The target was steroid delta-isomerase from a Polaromonas species.

Target sequence: MPTFTSSEVVVQRQLDAYNAKNLNAWLATYADNAKQFELGGALLAQGHEAIRARTAPRFAEPNLQAILLKRVVMGNVVVDHEDVIRTFPEGPGRVELVCVYVVEEGKIQSASFSIGPQVLTPPG

Starting minibinder: HKKEKKIKELEKIIEELDEIIKELIKEVLKLVKIRQEIEKNAPPDDPKAKKILEEIKEGIDKLFKIIVGIFRIIAELDEEIEELEKELQ

This is the structural model for those sequences.
Amino acid sequence: MPTFTSSEVVVQRQLDAYNAKNLNAWLATYADNAKQFELGGALLAQGHEAIRARTAPRFAEPNLQAILLKRVVMGNVVVDHEDVIRTFPEGPGRVELVCVYVVEEGKIQSASFSIGPQVLTPPG
Amino acid sequence: HKKEKKIKELEKIIEELDEIIKELIKEVLKLVKIRQEIEKNAPPDDPKAKKILEEIKEGIDKLFKIIVGIFRIIAELDEEIEELEKELQ
Repeated sequence: MPTFTSSEVVVQRQLDAYNAKNLNAWLATYADNAKQFELGGALLAQGHEAIRARTAPRFAEPNLQAILLKRVVMGNVVVDHEDVIRTFPEGPGRVELVCVYVVEEGKIQSASFSIGPQVLTPPG
Repeated sequence: HKKEKKIKELEKIIEELDEIIKELIKEVLKLVKIRQEIEKNAPPDDPKAKKILEEIKEGIDKLFKIIVGIFRIIAELDEEIEELEKELQ
């Protein structure tokens, strides 16, 4: 028996699609006019076209993986603490991420991100 | 016995930290709403609005640093629980 709330189900589907690099399935979890923000409030993208354009380059990275460390659910708000494996222009590494998702009508209406500093994998 | 009691103590601490994160997120969301109302209603380039918006941004940034710190503490406690669970096997 699943223990996820409806908001958590949507956010988990988003994470699974991200890690499968399935851009269409990932984008389908966002509402048509959804917004992405930096946690300080700066608008990063609005609507499927902009959200797709912002994320598509990430899916080209060879080792992309978002590792969920902890999830806190508050009704229709889901907060994910993640460690994301990235390939930066400077080389492979990781970034710590906190994501705040607001889910309504079975879709992510807004996603706010706090993006920590990149930590490059030492050469070796 | 002693390790099982310690695990339960750590799990209780994590539950309390989860609740603190929830309260801090509520405060962040309140500040976001106030920011949105000011941005909607204030004239462009209003110096009083700009000052209030900067104070709100600083408040959100401070709350967020605390939230991230708590998440890192939880990660450390989860590691300690995993080590104790290995020792019980």

All structures and binding outcomes described here were predicted by computation, not measured.

## Mutant 1: D18→E

Carrying D18→E, the modelled complex appeared more stable than the starting one. On the binder's first helix, D18 had formed a salt bridge with target K70. Glutamate kept it and also packed against target V72, probably thanks to its extra methylene. Elsewhere, binder D78 gained a salt bridge to target K70, binder V68 replaced F64 against target V98, and binder I21 left target V72. This mutant became the working design.

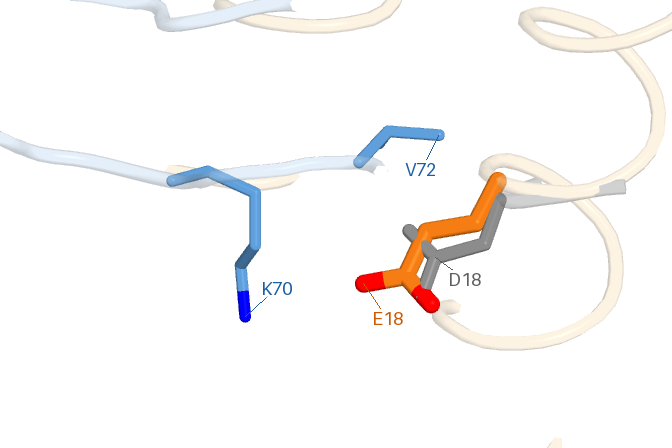
D18→E beside target K70 and V72, with the old side chain gray, the new one orange and target residues blue. In every panel, a dashed line is a polar contact in that particular model; a bond that most other predictions lack is treated as absent in the text.

## Mutant 2: F64→N and F71→Y

With F64→N and F71→Y, the complex was predicted to form far less readily. On the binder's second helix, F64 had rested on target L39, V100 and S114, and F71 on target K70, V72, V79, H81 and V98. The mutant could not be placed reliably. Both mutations added polarity against largely nonpolar surfaces, so either could have been responsible. Neither was kept.

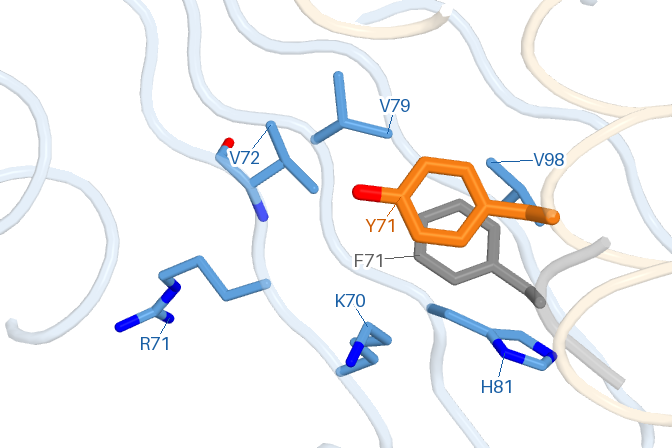
F71→Y among target K70, V72, V79, H81 and V98.

## Mutant 3: E18→G and K22→E

In the prediction, E18→G with K22→E seemed to hurt binding, and the pair was dropped. Glycine gave up the contacts with target K70 and V72, and both contacts gained by binder V68 and D78 vanished. E22 still lay against target V72 and M74, as lysine had. This suggested position 18 as the cause, especially since glycine also destabilizes helices, but the mutations were not separated.

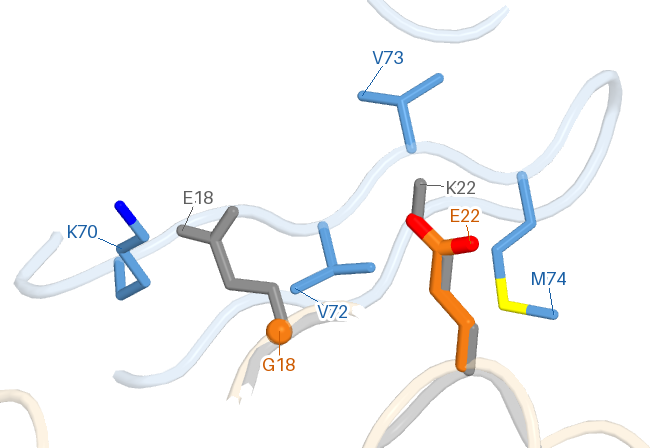
E18→G and K22→E near target K70, V72, V73 and M74.

## Mutant 4: R35→Q

When R35→Q was introduced, predicted binding stayed about the same. On the binder's first helix, arginine had touched G41 in a target loop, whereas glutamine hydrogen-bonded to the backbone of neighboring G40. Binder I60 lost its contact with that same G40. Gains and losses apparently balanced, and R35 stayed.

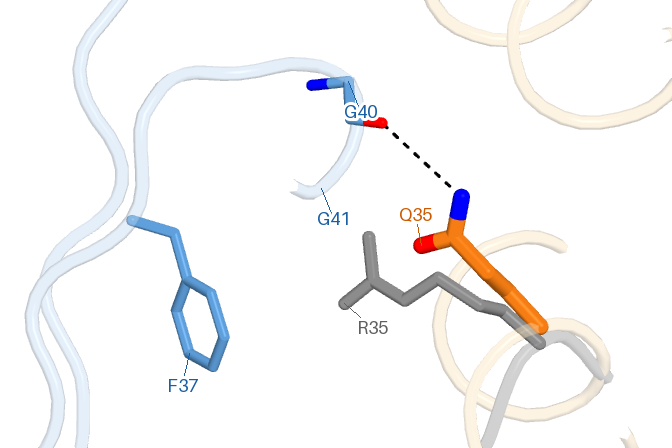
R35→Q beside target F37, G40 and G41.

## Mutant 5: F71→D

The modelled interaction between the target and the F71→D mutant suffered severely. No dependable bound arrangement emerged. The ring had covered V72, V79 and V98 on the target's strands, where a short, charged aspartate would presumably leave a gap and be costly to bury. The working design kept F71.

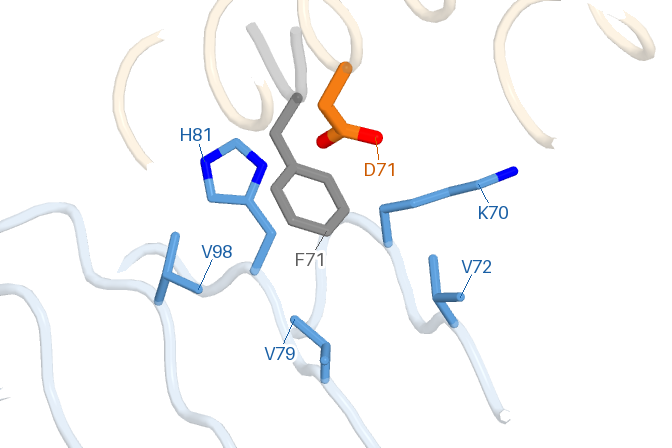
F71→D facing target K70, V72, V79, H81 and V98.

## Mutant 6: E18→W

E18→W made predicted binding much weaker and was discarded. Glutamate had paired with target K70 and leaned on target V72, but with tryptophan the binder's placement became uncertain. The indole could not form a salt bridge, and since the mutant with glycine here fared less badly, bulk may have added to the cost.

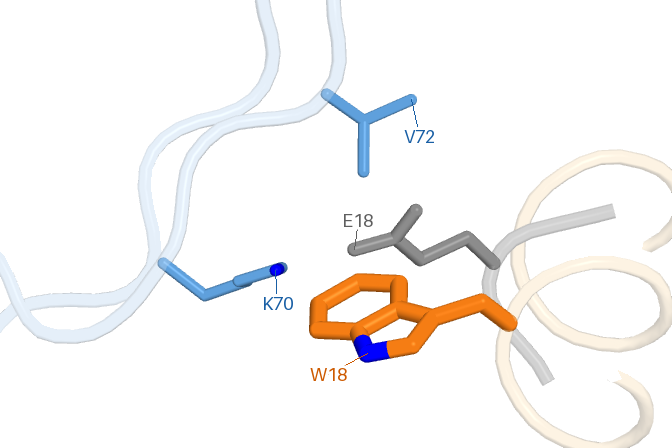
E18→W next to target K70 and V72.

## Mutant 7: K22→R

Carrying K22→R, the computed complex appeared as stable as that of the working design. Arginine preserved lysine's packing against target V72 and M74 and added a hydrogen bond to the backbone of target V73. The long aliphatic stem common to both side chains perhaps mattered more than the tip. K22 was retained.

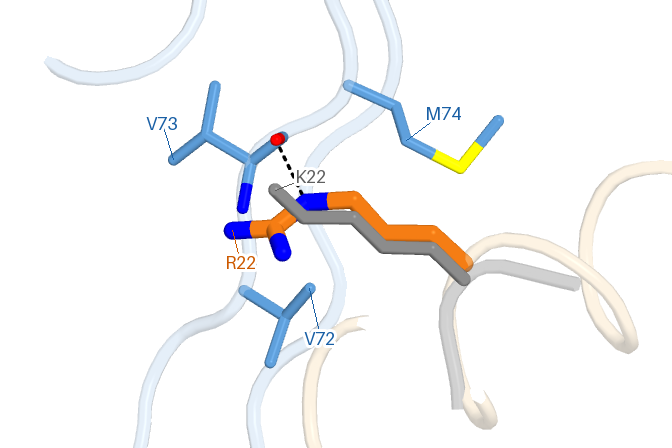
K22→R alongside target V72, V73 and M74.

## Mutant 8: F71→N

Upon the F71→N mutation, the complex was expected to form far less readily. The binder no longer had a well-defined position on the target. Asparagine is neutral, so aspartate's charge could not be the whole explanation at this site. Loss of the large ring over the target's valines was the likelier common cause, and F71 remained.

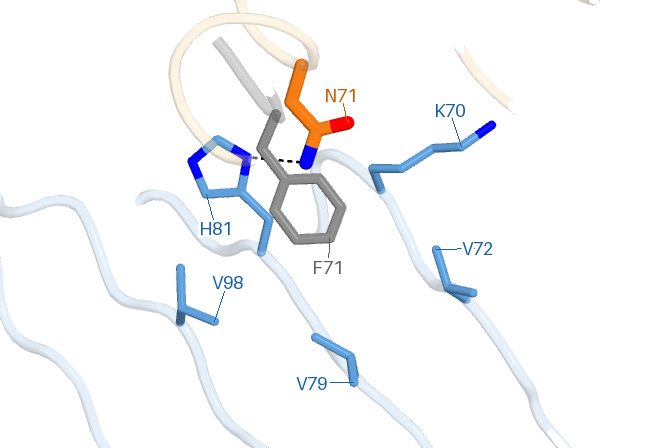
F71→N surrounded by target K70, V72, V79, H81 and V98.

## Mutant 9: D61→L and F71→Y

Together, D61→L and F71→Y seemed to hurt modelled binding badly, and neither was adopted. D61, on the binder's second helix, had touched target L39, which leucine might have suited, yet no trustworthy complex was obtained. As F71→Y also featured in mutant 2, its hydroxyl was a plausible culprit, although tyrosine was not tested alone.

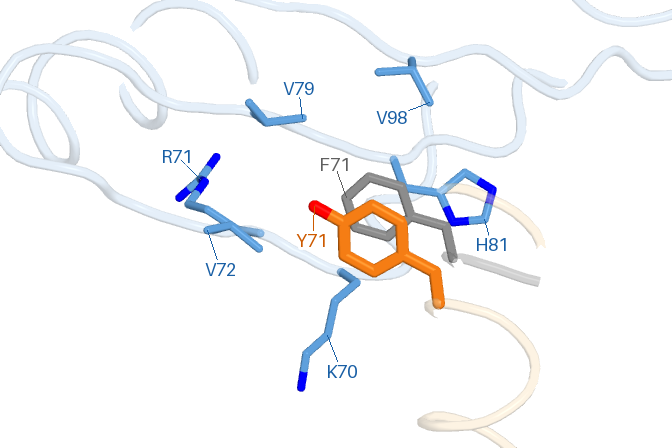
F71→Y near target K70, V72, V79, H81 and V98.

## Mutant 10: I14→D and K22→F

When I14→D and K22→F were introduced into the first helix, predicted binding weakened sharply. Position 14 only grazed target K70 before and after. F22 held target M74 but lost V72, and binder K26 lost its contact with target M74. A rigid ring may have fitted poorly, or aspartate may have unsettled the helix. Both mutations were set aside.

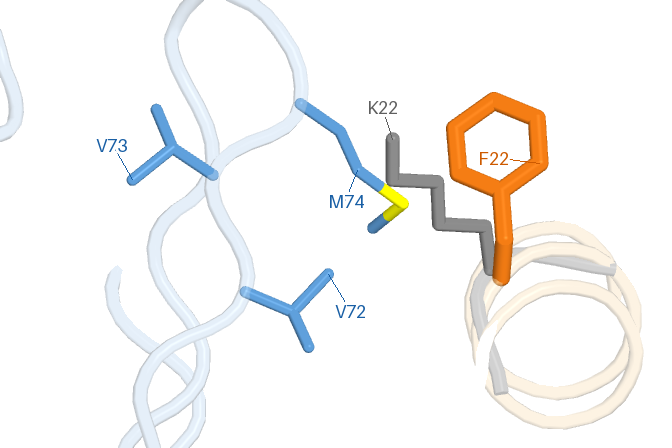
K22→F beside target V72, V73 and M74.

## Mutant 11: F64→M and V68→H

The predicted interaction between the target and the mutant with F64→M and V68→H benefited. At position 64, flexible methionine kept target L39 and S114 while trading V100 for V98. One helical turn along, valine had touched only target V98. Histidine packed against target E96, V98 and S114, and hydrogen-bonded to E96 and to both the side chain and backbone of S114. Binder V28 and R35 also gained contacts with target L39 and G40, respectively.

Histidine plausibly suited this polar border of the hydrophobic patch, but neither mutation could be credited alone. Both joined E18 in the working design.

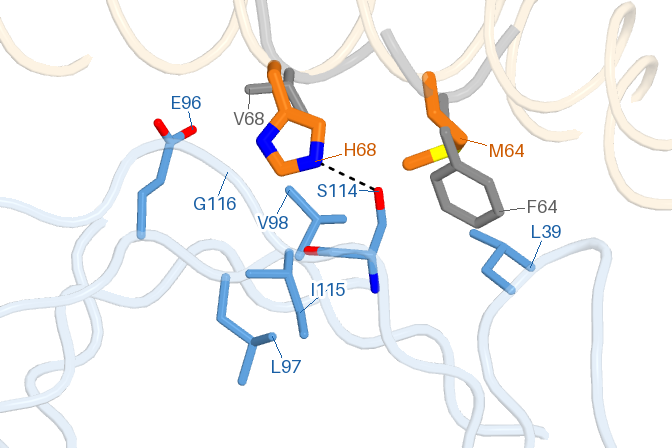
F64→M and V68→H with target L39, E96, V98 and S114.

## Mutant 12: I70→Y

I70→Y made essentially no difference to computed binding. At this position on the binder's second helix, neither isoleucine nor tyrosine made lasting contact with the target, so the added ring apparently had nothing to engage. The mutation was not carried forward.

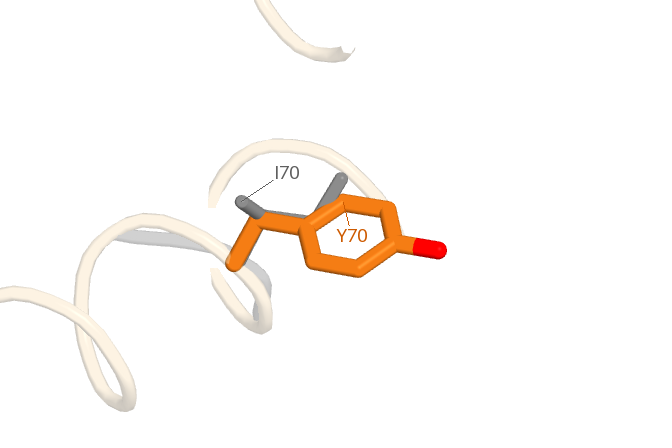
I70→Y, with no target residue close enough to be drawn.

## Mutant 13: D61→W and F71→T

Carrying D61→W and F71→T, the modelled complex appeared far less stable, and its geometry was uncertain. Binder D61 had no persistent target contact in the working design, whereas F71 still covered the target's valine patch. Small threonine probably could not replace that ring, though bulky W61 may have contributed. The pair was rejected.

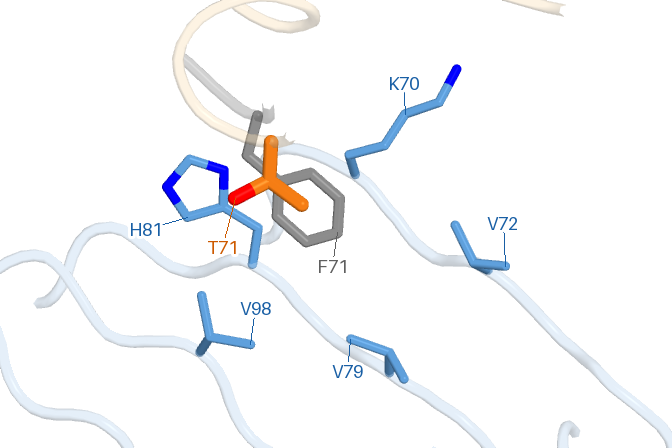
F71→T opposite target K70, V72, V79, H81 and V98.

## Mutant 14: F71→Y and R72→P

With F71→Y and R72→P, the complex was predicted to form much less readily. Tyrosine retained target K70, H81 and V98 but lost V72 and V79. Proline gave up arginine's salt bridge to target E96 and its packing against target E96 and P117, while binder H68 lost its bond to the backbone of target S114. Proline lacks a backbone NH and may also have distorted the helix. The damage could not be apportioned, and neither mutation was kept.

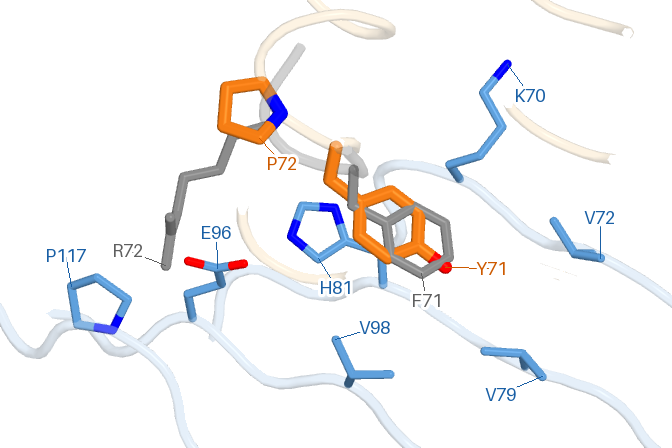
F71→Y and R72→P with target K70, V72, V79, H81, E96, V98 and P117.

## Mutant 15: R35→Q

Tried on the updated working design, R35→Q seemed neutral for predicted binding. Glutamine touched target G40, as arginine had, and added a hydrogen bond to its backbone, while binder M64 lost target S114. As in mutant 4, bonding to this loop brought no net gain, so R35 stayed.

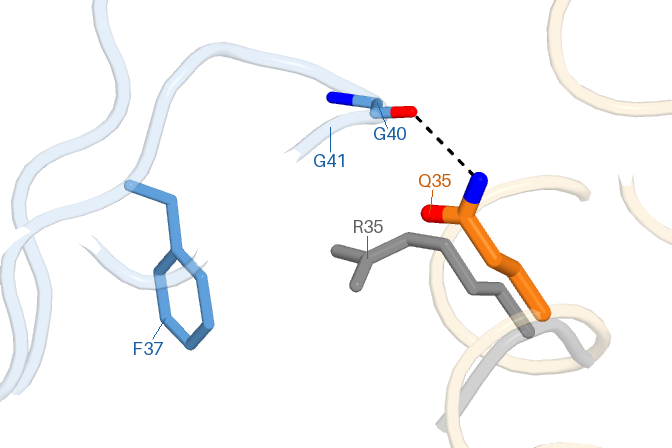
R35→Q near target F37, G40 and G41.

## Mutant 16: V32→Q and D46→N

When V32→Q and D46→N were introduced, computed binding stayed roughly level. V32, on the binder's first helix, had only brushed target L39, whereas glutamine hydrogen-bonded to target S112 and the G40 backbone. Binder loop position 46 had no stable target contact in either form. The new bonds may merely have replaced bonds to water, and the working design was unchanged.

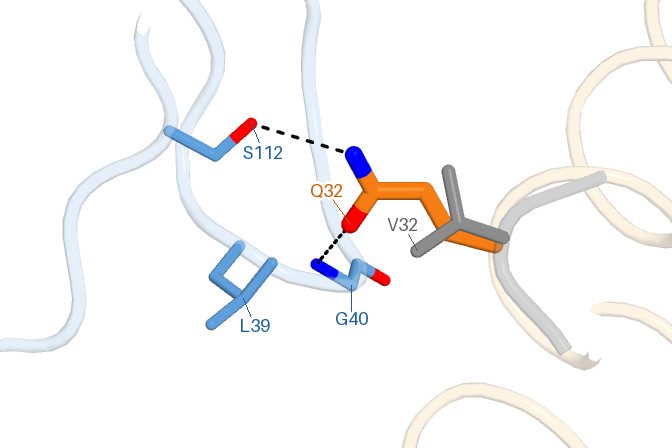
V32→Q beside target L39, G40 and S112.

## Mutant 17: I66→K and A75→H

The modelled interaction between the target and the mutant with I66→K and A75→H was largely unaffected. Neither second-helix position had consistently touched the target before. K66 still did not, while H75 reached target L69, a contact perhaps too peripheral to matter. Neither mutation was adopted.

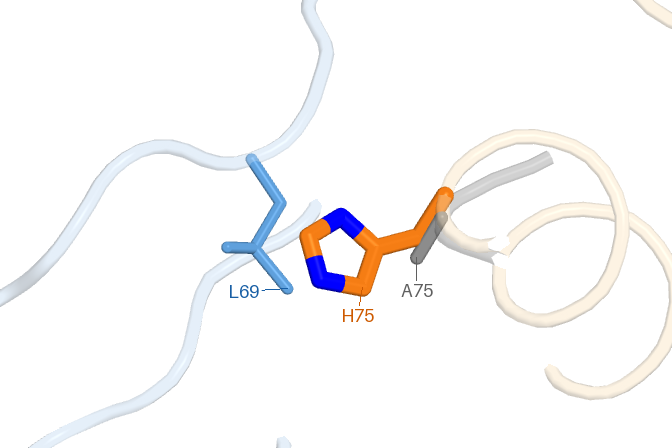
A75→H next to target L69.

## Mutant 18: I66→K

I66→K alone left predicted binding about the same and was not kept. Lysine, like isoleucine, found no regular partner on the target, and binder V28 lost target L39 at no evident cost. This suggested that mutant 17 had not concealed two opposing effects.

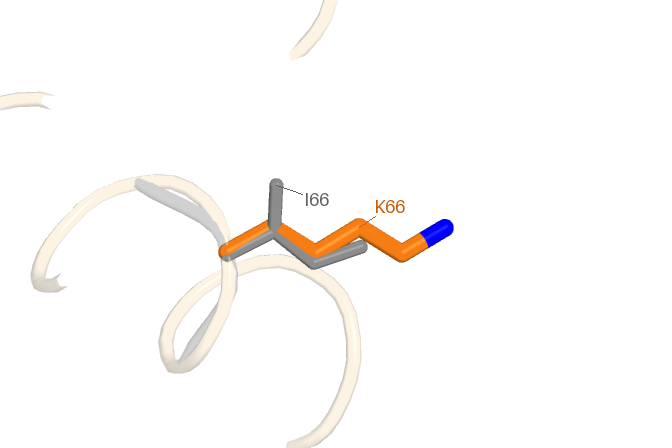
I66→K, with no target residue near enough to appear.

## Mutant 19: V32→Q and A42→N

Carrying V32→Q and A42→N, the computed complex appeared as stable as that of the working design. Glutamine again replaced a glancing contact with target L39 by hydrogen bonds to target S112 and the G40 backbone. Binder loop position 42 made no sustained target contact before or after. The extra bonds again seemed to add little, and both mutations were left out.

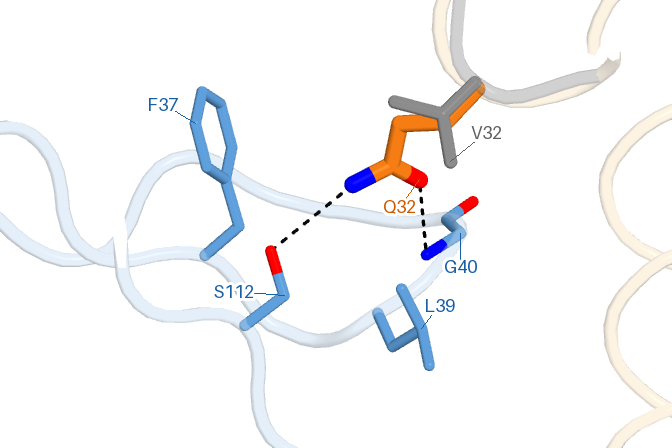
V32→Q with target F37, L39, G40 and S112.

## The final design and the target's preferences

The best design was mutant 11, which carried D18→E, F64→M and V68→H. It was predicted to bind far better than the start, with a confidently modelled interface.

Final sequence: HKKEKKIKELEKIIEELEEIIKELIKEVLKLVKIRQEIEKNAPPDDPKAKKILEEIKEGIDKLMKIIHGIFRIIAELDEEIEELEKELQ

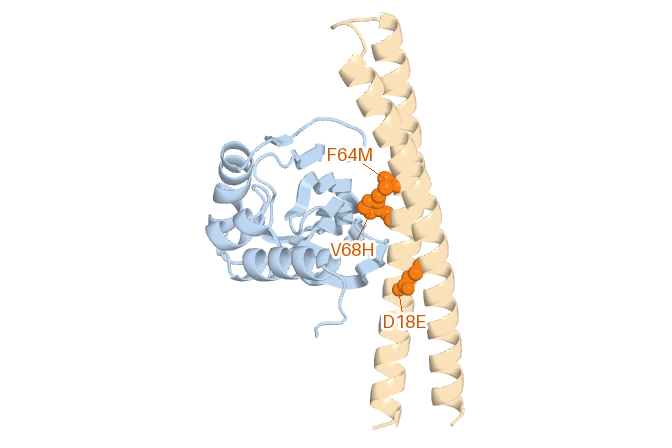
The final complex, with the target pale blue, the binder pale orange and side chains that differ from the start as orange spheres.

Above all, the predictions favored phenylalanine at binder position 71, over target V72, V79, H81 and V98. Nearby, they favored M64 and H68 as a pair, offering a flexible nonpolar chain to target L39 and V98 and a hydrogen-bonding ring to target E96 and S114. Complementary charges flanked this core, with binder E18 (preferred to aspartate) and D78 meeting target K70, and binder R72 meeting target E96. Lysine or arginine suited binder position 22, against target V72 and M74. Binder I25 and L29 added nonpolar packing, though they were never varied.

The predictions argued against small polar residues at binder position 71 and tryptophan at 18. Combinations containing F71→Y, R72→P, E18→G or K22→F also fared poorly, although those mutations were not isolated. Extra hydrogen bonds to the target's G40 loop, and changes at binder positions that did not touch the target, offered no predicted advantage.